# Reshaping an antibody interface against the acetolactate synthase small subunit

The target was the small, regulatory subunit of acetolactate synthase, an enzyme of branched-chain amino acid biosynthesis. The sequence used may represent just one domain.

Target sequence: MTKHTLSVHLENKAGALVRVAALFSRRGFNIESLAVGPADEPGTSHMSIAVCVDERPLEQIVQQLSKLVNVISVQESSA

The binder was an antibody Fv, numbered here sequentially along each chain.

Starting sequences: VH: EVKLLESGPGLVAPSESLSITCTISGFPLSLYGISWIRQPPGKGLEWLGVISSDGETDFNSLFKSRLSITRDNSKSQVFLEMDSLQTDDTAMYYCAKMFFGLGMDYWGQGTSVTVSS VL: EIVMTQSPKFMSTSIGDRVNITCKATQNDDLVATWYQQKPGQSPQALIFLSRFRYTGVPARFTGSGSGTDFTLTINNVKSEDLADYFCLQLLSSPYTFGSGTKLEIK

Modelled complex:
Amino acid sequence: MTKHTLSVHLENKAGALVRVAALFSRRGFNIESLAVGPADEPGTSHMSIAVCVDERPLEQIVQQLSKLVNVISVQESSA
Amino acid sequence: EVKLLESGPGLVAPSESLSITCTISGFPLSLYGISWIRQPPGKGLEWLGVISSDGETDFNSLFKSRLSITRDNSKSQVFLEMDSLQTDDTAMYYCAKMFFGLGMDYWGQGTSVTVSS
Amino acid sequence: EIVMTQSPKFMSTSIGDRVNITCKATQNDDLVATWYQQKPGQSPQALIFLSRFRYTGVPARFTGSGSGTDFTLTINNVKSEDLADYFCLQLLSSPYTFGSGTKLEIK
């Protein structure tokens, strides 16, 4: 188990951030820390999520996040 | 300091229209959405709608046919318009700053609207 | 639309007590709850988002828990200033819906 930080770029639409957070809860993962701020593109935001997981589940989470409505992109960033 | 202040007519005759102005300070309106919520006397909270930072709107379906929400970023203002008011539209009306789809983190003090002949 | 049912509707408690307020949703979805406090004569103030994170400035004695359709706001070591109405909110699906509210009274 290692700490990973994900950067999620998303549209500011109903349920967008909630669906991102719900995915971690559904998978039984605890969000260690969370930061949200506006992005450069109007009507969008960046969400930084820190979790402790193994690499294989992390890849699955990234793929699932990328399919969510109003998610523009997902990147892993160094912790 | 984040502040929101509602300004409305106080009293509206039945079948007339309501206009409320939300004036904001302490945050860049261009980056945030604003929701409108009302609270009838002695009752709970009803979400009316939201205007996002890009100008897109979403309305509660119960009110959608009667509502308009617009924004003027240069004046730091958001506007609520509601048509065809009836006595059961009597309520305290609030504007609130959206925290990126996580809720409303700052609320105005509200403005009271009474619909009475 | 998602209905949020709160219980209890009224609660009377003593300073120093621990209080639990619950909120249940009508749909079996992966919901989260946002919690608000409304003191007499005031507008609502934000307490908890994403079921468990405190908004800036919220005292640590306010905690949130729950998942799925069942959510709890816990007030530890109740203080006299906690006299208020408490509301939950869901933001997954439009229209956003508030719970019916819980009135907390201090003996």
């Amino acid at each position: 188990m290692t700490k990973h930080t994900l950067s999620v770029h998303l549209e500011n639409k109903a349920g967008a951030l909630v669906r991102v957070a719900a995915l971690f809860s559904r998978r039984g993962f605890n969000i260690e820390s969370l930061a949200v701020g506006p992005a450069d593109e109007p009507g969008t935001s960046h969400m930084s999520i820190a979790v402790c997981v193994d690499e294989r589940p992390l890849e699955q989470i990234v793929q699932q996040l990328s399919k969510l409505v109003n998610v523009i992109s997902v990147q892993e960033s160094s912790a | 300091e984040v502040k929101l202040l509602e300004s409305g007519p106080g009293l509206v005759a039945p079948s007339e229209s309501l206009s409320i102005t939300c004036t904001i300070s302490g945050f860049p309106l261009s980056l945030y959405g604003i929701s409108w919520i009302r609270q009838p006397p002695g009752k709970g909270l009803e979400w009316l709608g939201v205007i996002s930072s890009d100008g897109e709107t979403d309305f509660n379906s119960l009110f959608k046919s009667r509502l308009s929400i617009t924004r003027d970023n240069s004046k730091s203002q958001v506007f609520l318009e509601m048509d065809s008011l009836q006595t059961d539209d009597t309520a305290m009306y609030y504007c609130a700053k959206m925290f990126f789809g996580l809720g409303m983190d700052y609320w105005g003090q509200g403005t009271s609207v009474t619909v009475s002949s | 639309e998602i209905v949020m049912t709160q219980s209890p509707k009224f609660m009377s408690t003593s300073i120093g007590d621990r209080v639990n307020i619950t909120c249940k949703a009508t749909q079996n979805d992966d919901l989260v709850a946002t919690w608000y406090q409304q003191k007499p004569g005031q507008s609502p103030q934000a307490l908890i988002f994403l079921s468990r994170f405190r908004y800036t400035g919220v005292p640590a004695r306010f905690t949130g828990s729950g998942s799925g359709t069942d959510f709890t706001l816990t007030i530890n070591n109740v203080k006299s200033e906690d006299l208020a109405d408490y509301f939950c909110l869901q933001l997954l699906s439009s229209p956003y819906t508030f719970g019916s509210g819980t009135k907390l009274e201090i003996k």

The target site spanned a helix bearing Leu17, Val18 and Ala21, a strand surface including Leu34, Val36, Gly37 and Pro38, and neighbouring loops. All structures and binding effects were computed, not measured. Each mutant was built from and compared with the parent sequence, meaning the best design at that point.

## 1. Heavy-chain p.Gly101Ser and light-chain p.Arg52Ile

Heavy-chain Gly101, in CDR-H3, grazed target Leu17 and Val18. Light-chain Arg52, in CDR-L2, hydrogen-bonded to target Asn30 and the Ile31 backbone. Placed in the starting design, these swaps shifted predicted binding unfavorably and were dropped. No reliable pose emerged. Isoleucine cannot supply arginine's side-chain hydrogen bonds, but either swap could have been responsible.

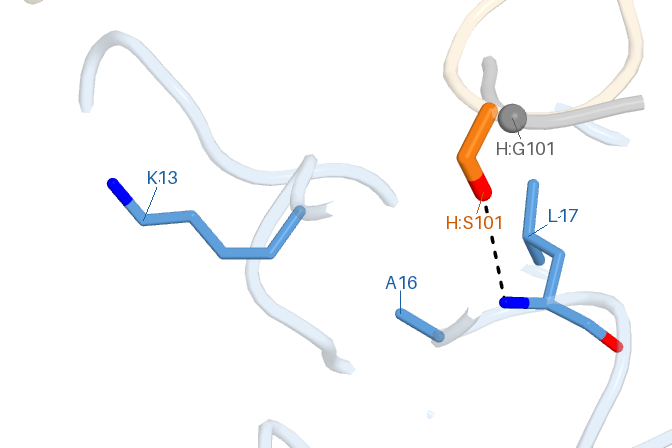
Heavy-chain p.Gly101Ser is shown with target Lys13, Ala16 and Leu17 (old side chain gray, new orange, target blue). Throughout, dashed lines are the polar contacts of just the one model drawn; the text follows the consensus of the predictions, so the two can differ.

## 2. Heavy-chain p.Leu31Lys and p.Asp54Leu

Leu31 in CDR-H1 rested on target Pro38, and Asp54 in CDR-H2 on target Gly43. Modelled binding was enhanced, and both swaps entered the parent sequence.

Lys31 kept the proline contact, while Leu54 covered target Pro42 as well as Gly43. Light-chain Phe49 gained target Leu34, although heavy-chain Ser53 and light-chain Leu91 lost hydrogen bonds to the target backbone. Leucine and lysine's hydrocarbon stem both plausibly suited proline rings, but their contributions were not separated.

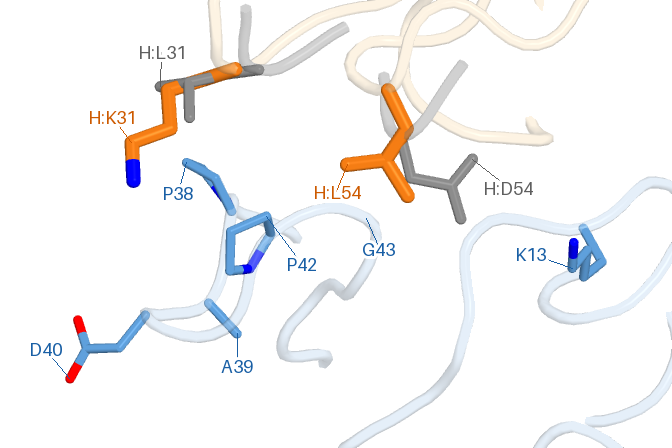
Heavy-chain p.Leu31Lys and p.Asp54Leu are shown with target residues including Pro38, Ala39, Pro42 and Gly43.

## 3. Heavy-chain p.Gly101His

Gly101 still only brushed target Leu17 and Val18. Histidine appeared to improve predicted binding and was kept. It lay against target Lys13 and Ala14, suggesting that its ring reached loop surface that glycine, lacking a side chain, had left uncovered.

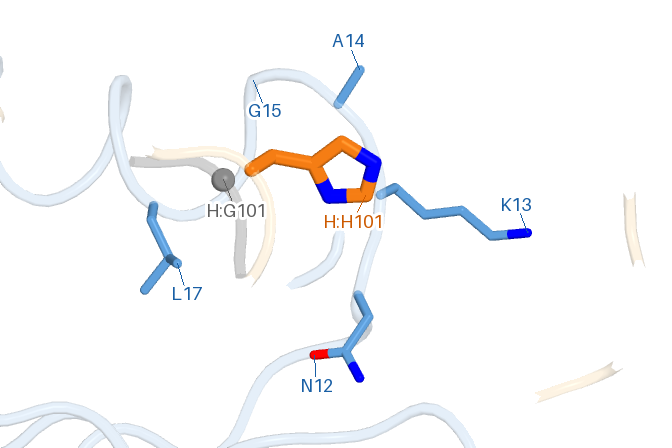
Heavy-chain p.Gly101His is shown with target Asn12 through Gly15 and Leu17.

## 4. Light-chain p.Val32Gly and p.Phe49Tyr

Val32 in CDR-L1 contacted target Val18, and framework Phe49 contacted target Leu34. Together, the swaps shifted computed binding very unfavorably and were discarded. The complex could not be modelled confidently. Removing valine's side chain or adding a hydroxyl beside leucine could each have disturbed nonpolar packing.

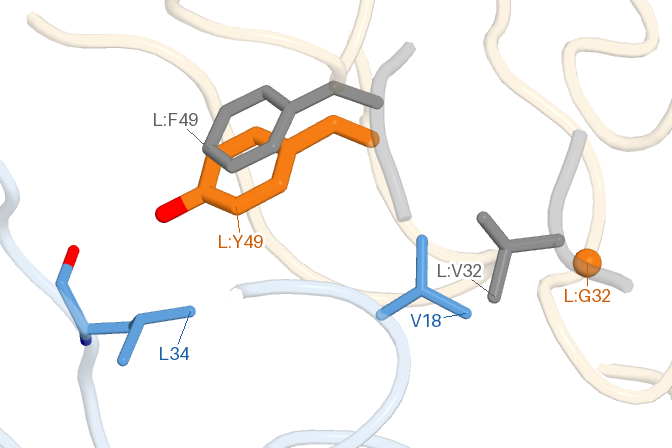
Light-chain p.Val32Gly and p.Phe49Tyr are shown with target Val18 and Leu34.

## 5. Heavy-chain p.Phe100Asn

Phe100 in CDR-H3 lay across target Leu17, Val36, Gly37, Pro38 and Ser45. Predicted binding was diminished by asparagine, so phenylalanine stayed. Asn100 retained only Leu17 and Val36, and heavy-chain Leu54 lost target Pro42. A small polar amide probably could not cover this broad patch as an aromatic ring did.

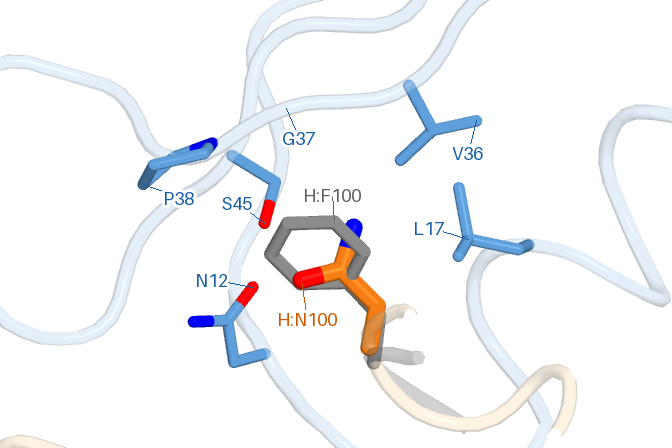
Heavy-chain p.Phe100Asn is shown with target residues including Leu17, Val36, Gly37, Pro38 and Ser45.

## 6. Light-chain p.Leu92Lys

Leu92 in CDR-L3 leaned on target Val18. The swap appeared to impair modelled binding and was not retained. Lys92 found no stable partner, and its positive charge may have been unwelcome near a target helix that carries Arg19.

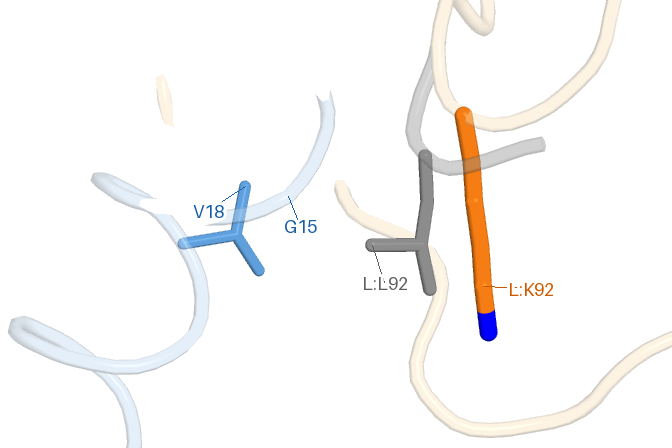
Light-chain p.Leu92Lys is shown with target Gly15 and Val18.

## 7. Light-chain p.Val32Gly and p.Leu91Val

Val32 sat against target Val18, while Leu91 in CDR-L3 skimmed target Ala14. In the parent sequence, these swaps moved predicted binding sharply downward, and neither was kept. No dependable pose resulted. This second large loss involving Gly32 cast suspicion on removing the valine, although that swap was never isolated.

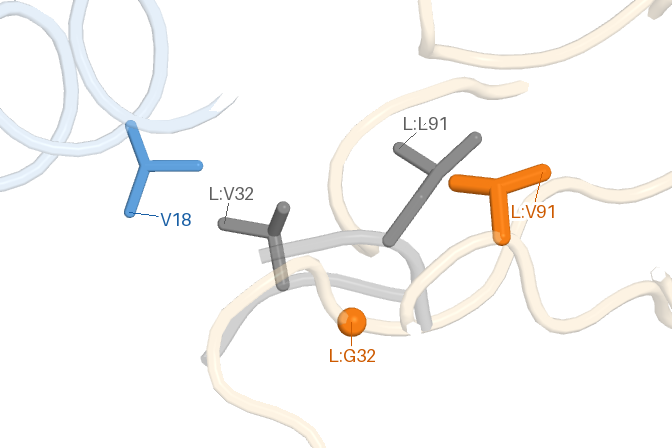
Light-chain p.Val32Gly and p.Leu91Val are shown with target Val18.

## 8. Light-chain p.Asp30Ile and p.Phe53Val

Asp30 in CDR-L1 formed a salt bridge with target Arg26, and Phe53 in CDR-L2 covered target Ile31 and Leu34. Computed binding was greatly diminished, and the parent sequence stood.

Neither replacement held a contact. Light-chain Arg52 also lost its hydrogen bonds, although light-chain Leu31 gained target Val18. Valine was probably too short to replace the aromatic ring, but isoleucine at position 30 may also have contributed.

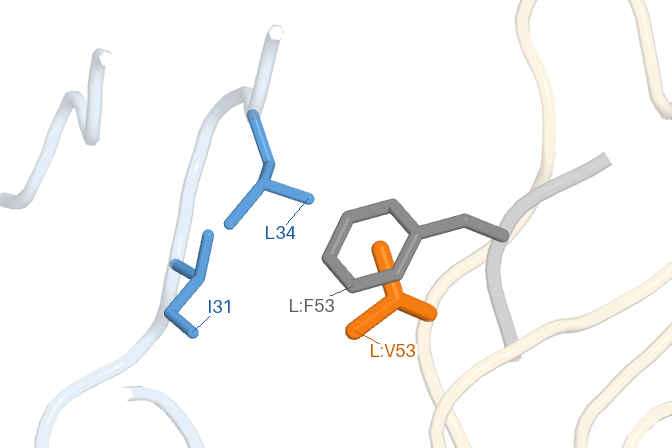
Light-chain p.Phe53Val is shown with target Ile31 and Leu34.

## 9. Light-chain p.Asp30Glu and p.Tyr55Phe

Asp30 paired with target Arg26, whereas Tyr55 in CDR-L2 had no persistent contact. The swaps appeared to improve predicted binding and were carried forward. Glu30 lost the salt bridge and merely grazed target Val18, while Phe55 remained unengaged. The bridge thus seemed dispensable, but the contacts did not explain the gain.

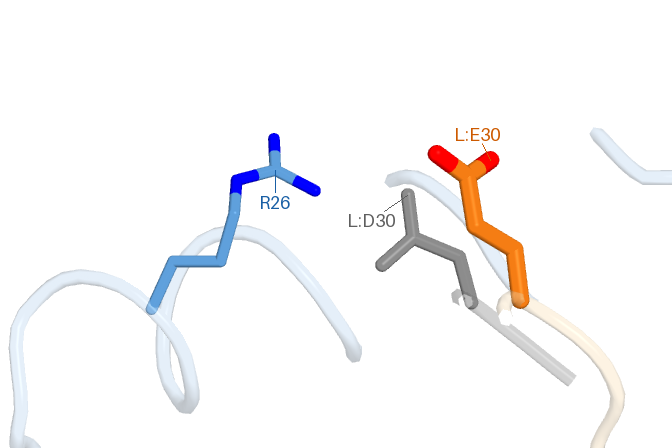
Light-chain p.Asp30Glu is shown with target Arg26.

## 10. Light-chain p.Leu91Val

Leu91 now had no regular contact with the target. Introduced alone, valine shifted modelled binding unfavorably and was dropped. Val91 made no lasting contact either, but heavy-chain Phe99 lost target Val36 while light-chain Leu50 gained target Leu34. Leu91 may therefore have acted indirectly, by supporting neighbouring loops.

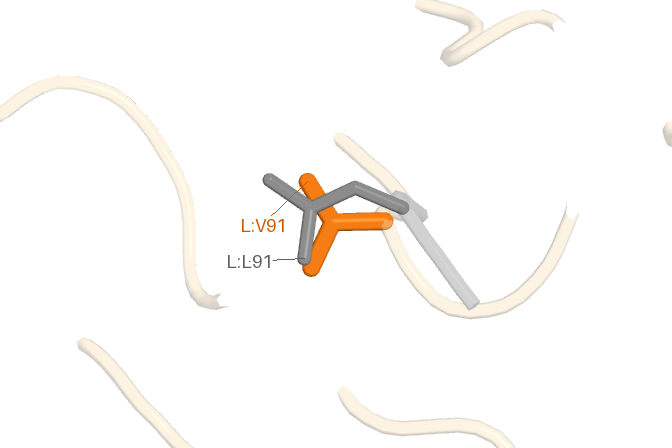
Light-chain p.Leu91Val is shown with no target residue close enough to draw.

## 11. Light-chain p.Leu91Ser and p.Leu92Arg

Leu91 remained unengaged, and Leu92 now only brushed target Ala14 and Gly15. Predicted binding was diminished by this pair, so both leucines stayed.

Ser91 found no partner. Arg92 settled against target Ala14 and Gly15, but close to the positive charge of target Arg19. Light-chain Glu30 gained a salt bridge to that arginine, while heavy-chain Phe99 lost target Val36 and light-chain Leu50 lost target Ala21. Charge repulsion, reduced loop support or both may have outweighed the new contacts.

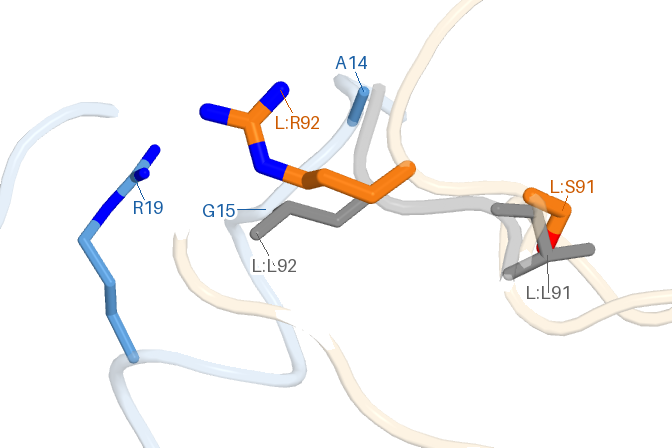
Light-chain p.Leu91Ser and p.Leu92Arg are shown with target Ala14, Gly15 and Arg19.

## 12. Heavy-chain p.Leu54Asp and light-chain p.Leu50Thr

Heavy-chain Leu54 covered target Pro42 and Gly43, and light-chain Leu50, in CDR-L2, met target Val18 and Ala21. The swaps appeared to impair computed binding severely and were discarded. The antibody could not be placed reliably. Both swaps put polar groups where leucine had faced largely nonpolar surface, so either could have been costly.

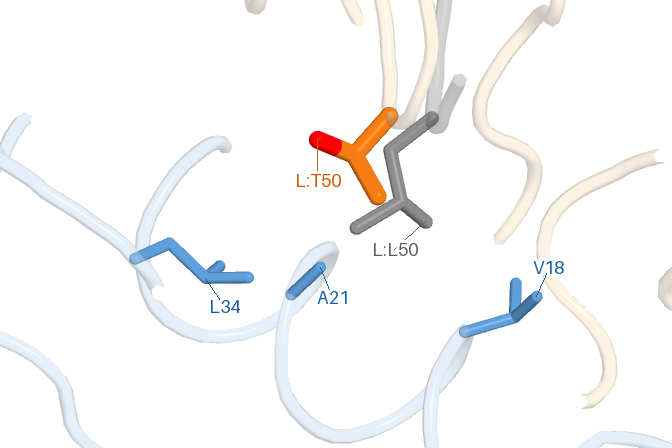
Light-chain p.Leu50Thr is shown with target Val18, Ala21 and Leu34.

## 13. Heavy-chain p.Ser30Thr and p.Phe99His

Ser30 in CDR-H1 had no stable contact, while Phe99 in CDR-H3 rested on target Val36. Together, the swaps shifted predicted binding favorably and joined the parent sequence.

Thr30 remained unengaged, but His99 hydrogen-bonded to the target Val36 backbone. Heavy-chain Leu102 gained target Val36, heavy-chain Phe100 lost target Leu17, and light-chain Leu50 traded target Ala21 for Leu34. Histidine can satisfy an exposed strand backbone as phenylalanine cannot, a plausible explanation, though the swaps were not tested separately.

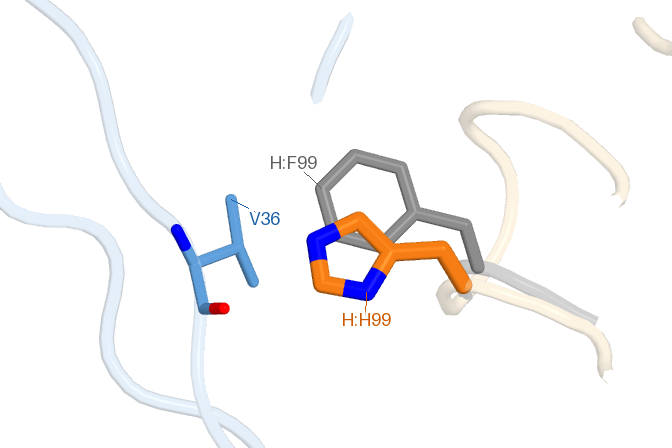
Heavy-chain p.Phe99His is shown with target Val36.

## 14. Light-chain p.Leu92Gly

Leu92 lightly touched target Ala14 and Gly15. Modelled binding was essentially unaffected by glycine, and the parent sequence stood. Gly92 still skimmed Ala14, although heavy-chain His99 lost its hydrogen bond. Leucine's bulk seemed unnecessary here, suggesting that charge lay behind the earlier lysine result, and the His99 bond did not appear indispensable.

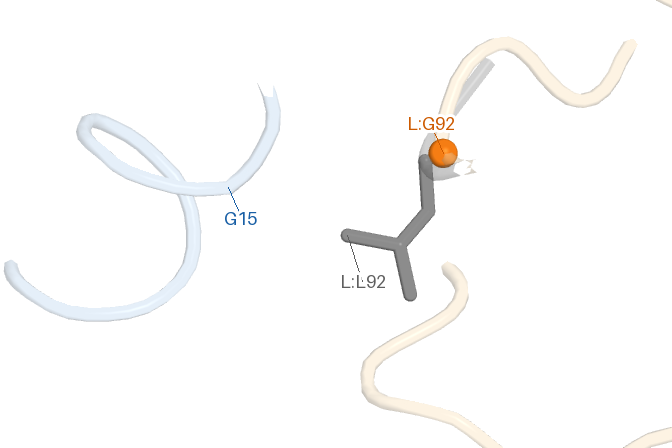
Light-chain p.Leu92Gly is shown with target Gly15.

## 15. Heavy-chain p.Phe100Tyr and p.His101Gly

Phe100 covered target Val36, Gly37, Pro38 and Ser45, while His101 met target Lys13 and Ala14. The pair appeared to impair predicted binding greatly and was dropped.

Tyr100 lost Pro38, and Gly101 only grazed target Leu17 and Val18. Heavy-chain Lys31 and His99 lost hydrogen bonds to the target backbone, and heavy-chain Tyr32 left target Pro38. New light-chain contacts with target Val18 and Ala21 did not compensate. Reversing the earlier histidine gain probably hurt, and tyrosine's hydroxyl may have further unsettled the strand contacts.

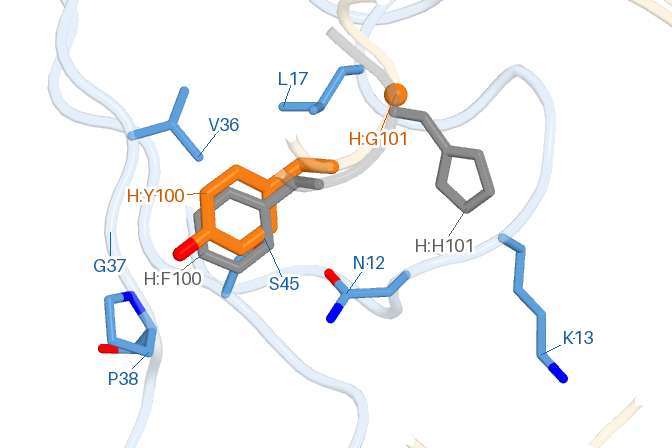
Heavy-chain p.Phe100Tyr and p.His101Gly are shown with target residues including Lys13, Leu17, Val36 and Pro38.

## 16. Heavy-chain p.Tyr32Ala and light-chain p.Arg52Ile

Heavy-chain Tyr32, in CDR-H1, lay against target Pro38, while light-chain Arg52 now only brushed target Asn30 and Ile31. These swaps shifted computed binding very unfavorably, and neither was kept.

Neither replacement held a contact. Heavy-chain Lys31 lost target Pro38 and its bond to the Ala39 backbone, and heavy-chain Leu54 lost target Pro42. Tyrosine may have braced this region, but Ile52 had also featured in the unfavorable first mutant and could not be excluded.

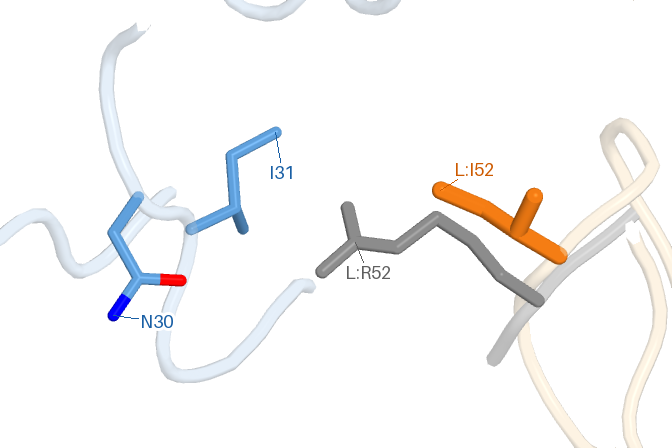
Light-chain p.Arg52Ile is shown with target Asn30 and Ile31.

## 17. Light-chain p.Tyr96Glu

Tyr96 in CDR-L3 had initially touched target Ala14 but no longer held any contact. Predicted binding was about unchanged by the swap, so tyrosine stayed. Glu96 was also unengaged, which probably explained the tolerance. Heavy-chain His101 gained packing and a backbone hydrogen bond with target Asn12, without evident benefit.

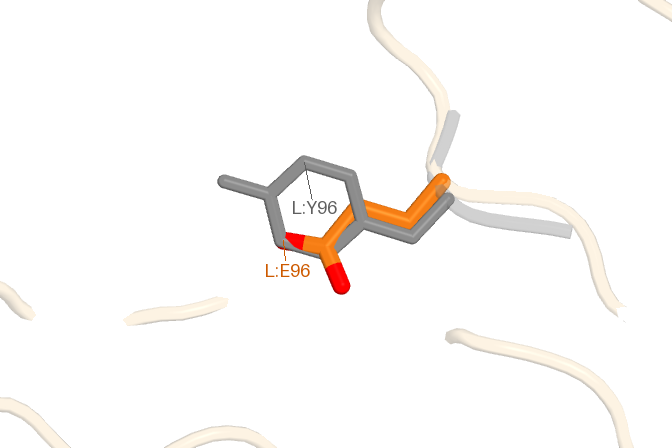
Light-chain p.Tyr96Glu is shown with no target residue near enough to draw.

## The final design

Mutant 13 was best overall, with a confidently modelled interface and far better predicted binding than the start. It carried heavy-chain p.Ser30Thr, p.Leu31Lys, p.Asp54Leu, p.Phe99His and p.Gly101His, plus light-chain p.Asp30Glu and p.Tyr55Phe.

Final sequences: VH: EVKLLESGPGLVAPSESLSITCTISGFPLTKYGISWIRQPPGKGLEWLGVISSLGETDFNSLFKSRLSITRDNSKSQVFLEMDSLQTDDTAMYYCAKMHFHLGMDYWGQGTSVTVSS VL: EIVMTQSPKFMSTSIGDRVNITCKATQNDELVATWYQQKPGQSPQALIFLSRFRFTGVPARFTGSGSGTDFTLTINNVKSEDLADYFCLQLLSSPYTFGSGTKLEIK

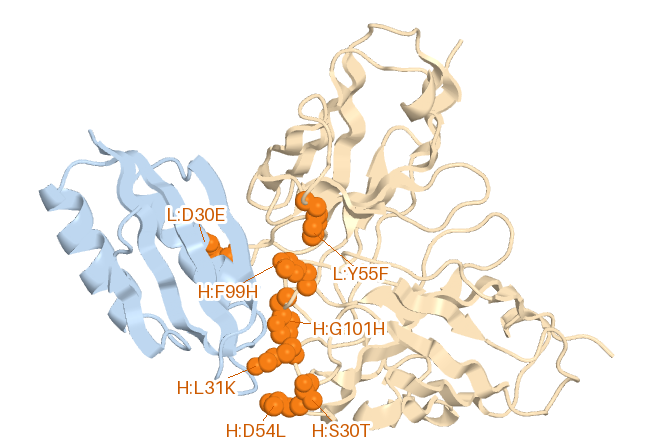
The final complex is shown with the target pale blue, the binder pale orange and side chains differing from the start as orange spheres.

## What this target wants from a binder

The predictions favored broad nonpolar coverage, supplemented by hydrogen bonds to the target backbone. In the heavy chain, single swaps supported phenylalanine at 100, over target Val36 through Pro38, and histidine at 101, against target Lys13 and Ala14. Paired swaps gave less direct support to heavy-chain Lys31 and Tyr32 around target Pro38, Leu54 on target Pro42, and His99 at the target Val36 backbone. Heavy-chain Leu102 covered target Leu17 and Val36 but was never varied.

In the light chain, the predictions favored keeping hydrophobic Val32, Phe49, Leu50 and Phe53 against the patch formed by target Val18, Ile31 and Leu34, again on paired evidence. They also favored light-chain Leu91 despite its lack of direct contact. They disfavored shrinking these hydrophobic side chains, making them more polar, or placing positive charge at light-chain position 92, near target Arg19.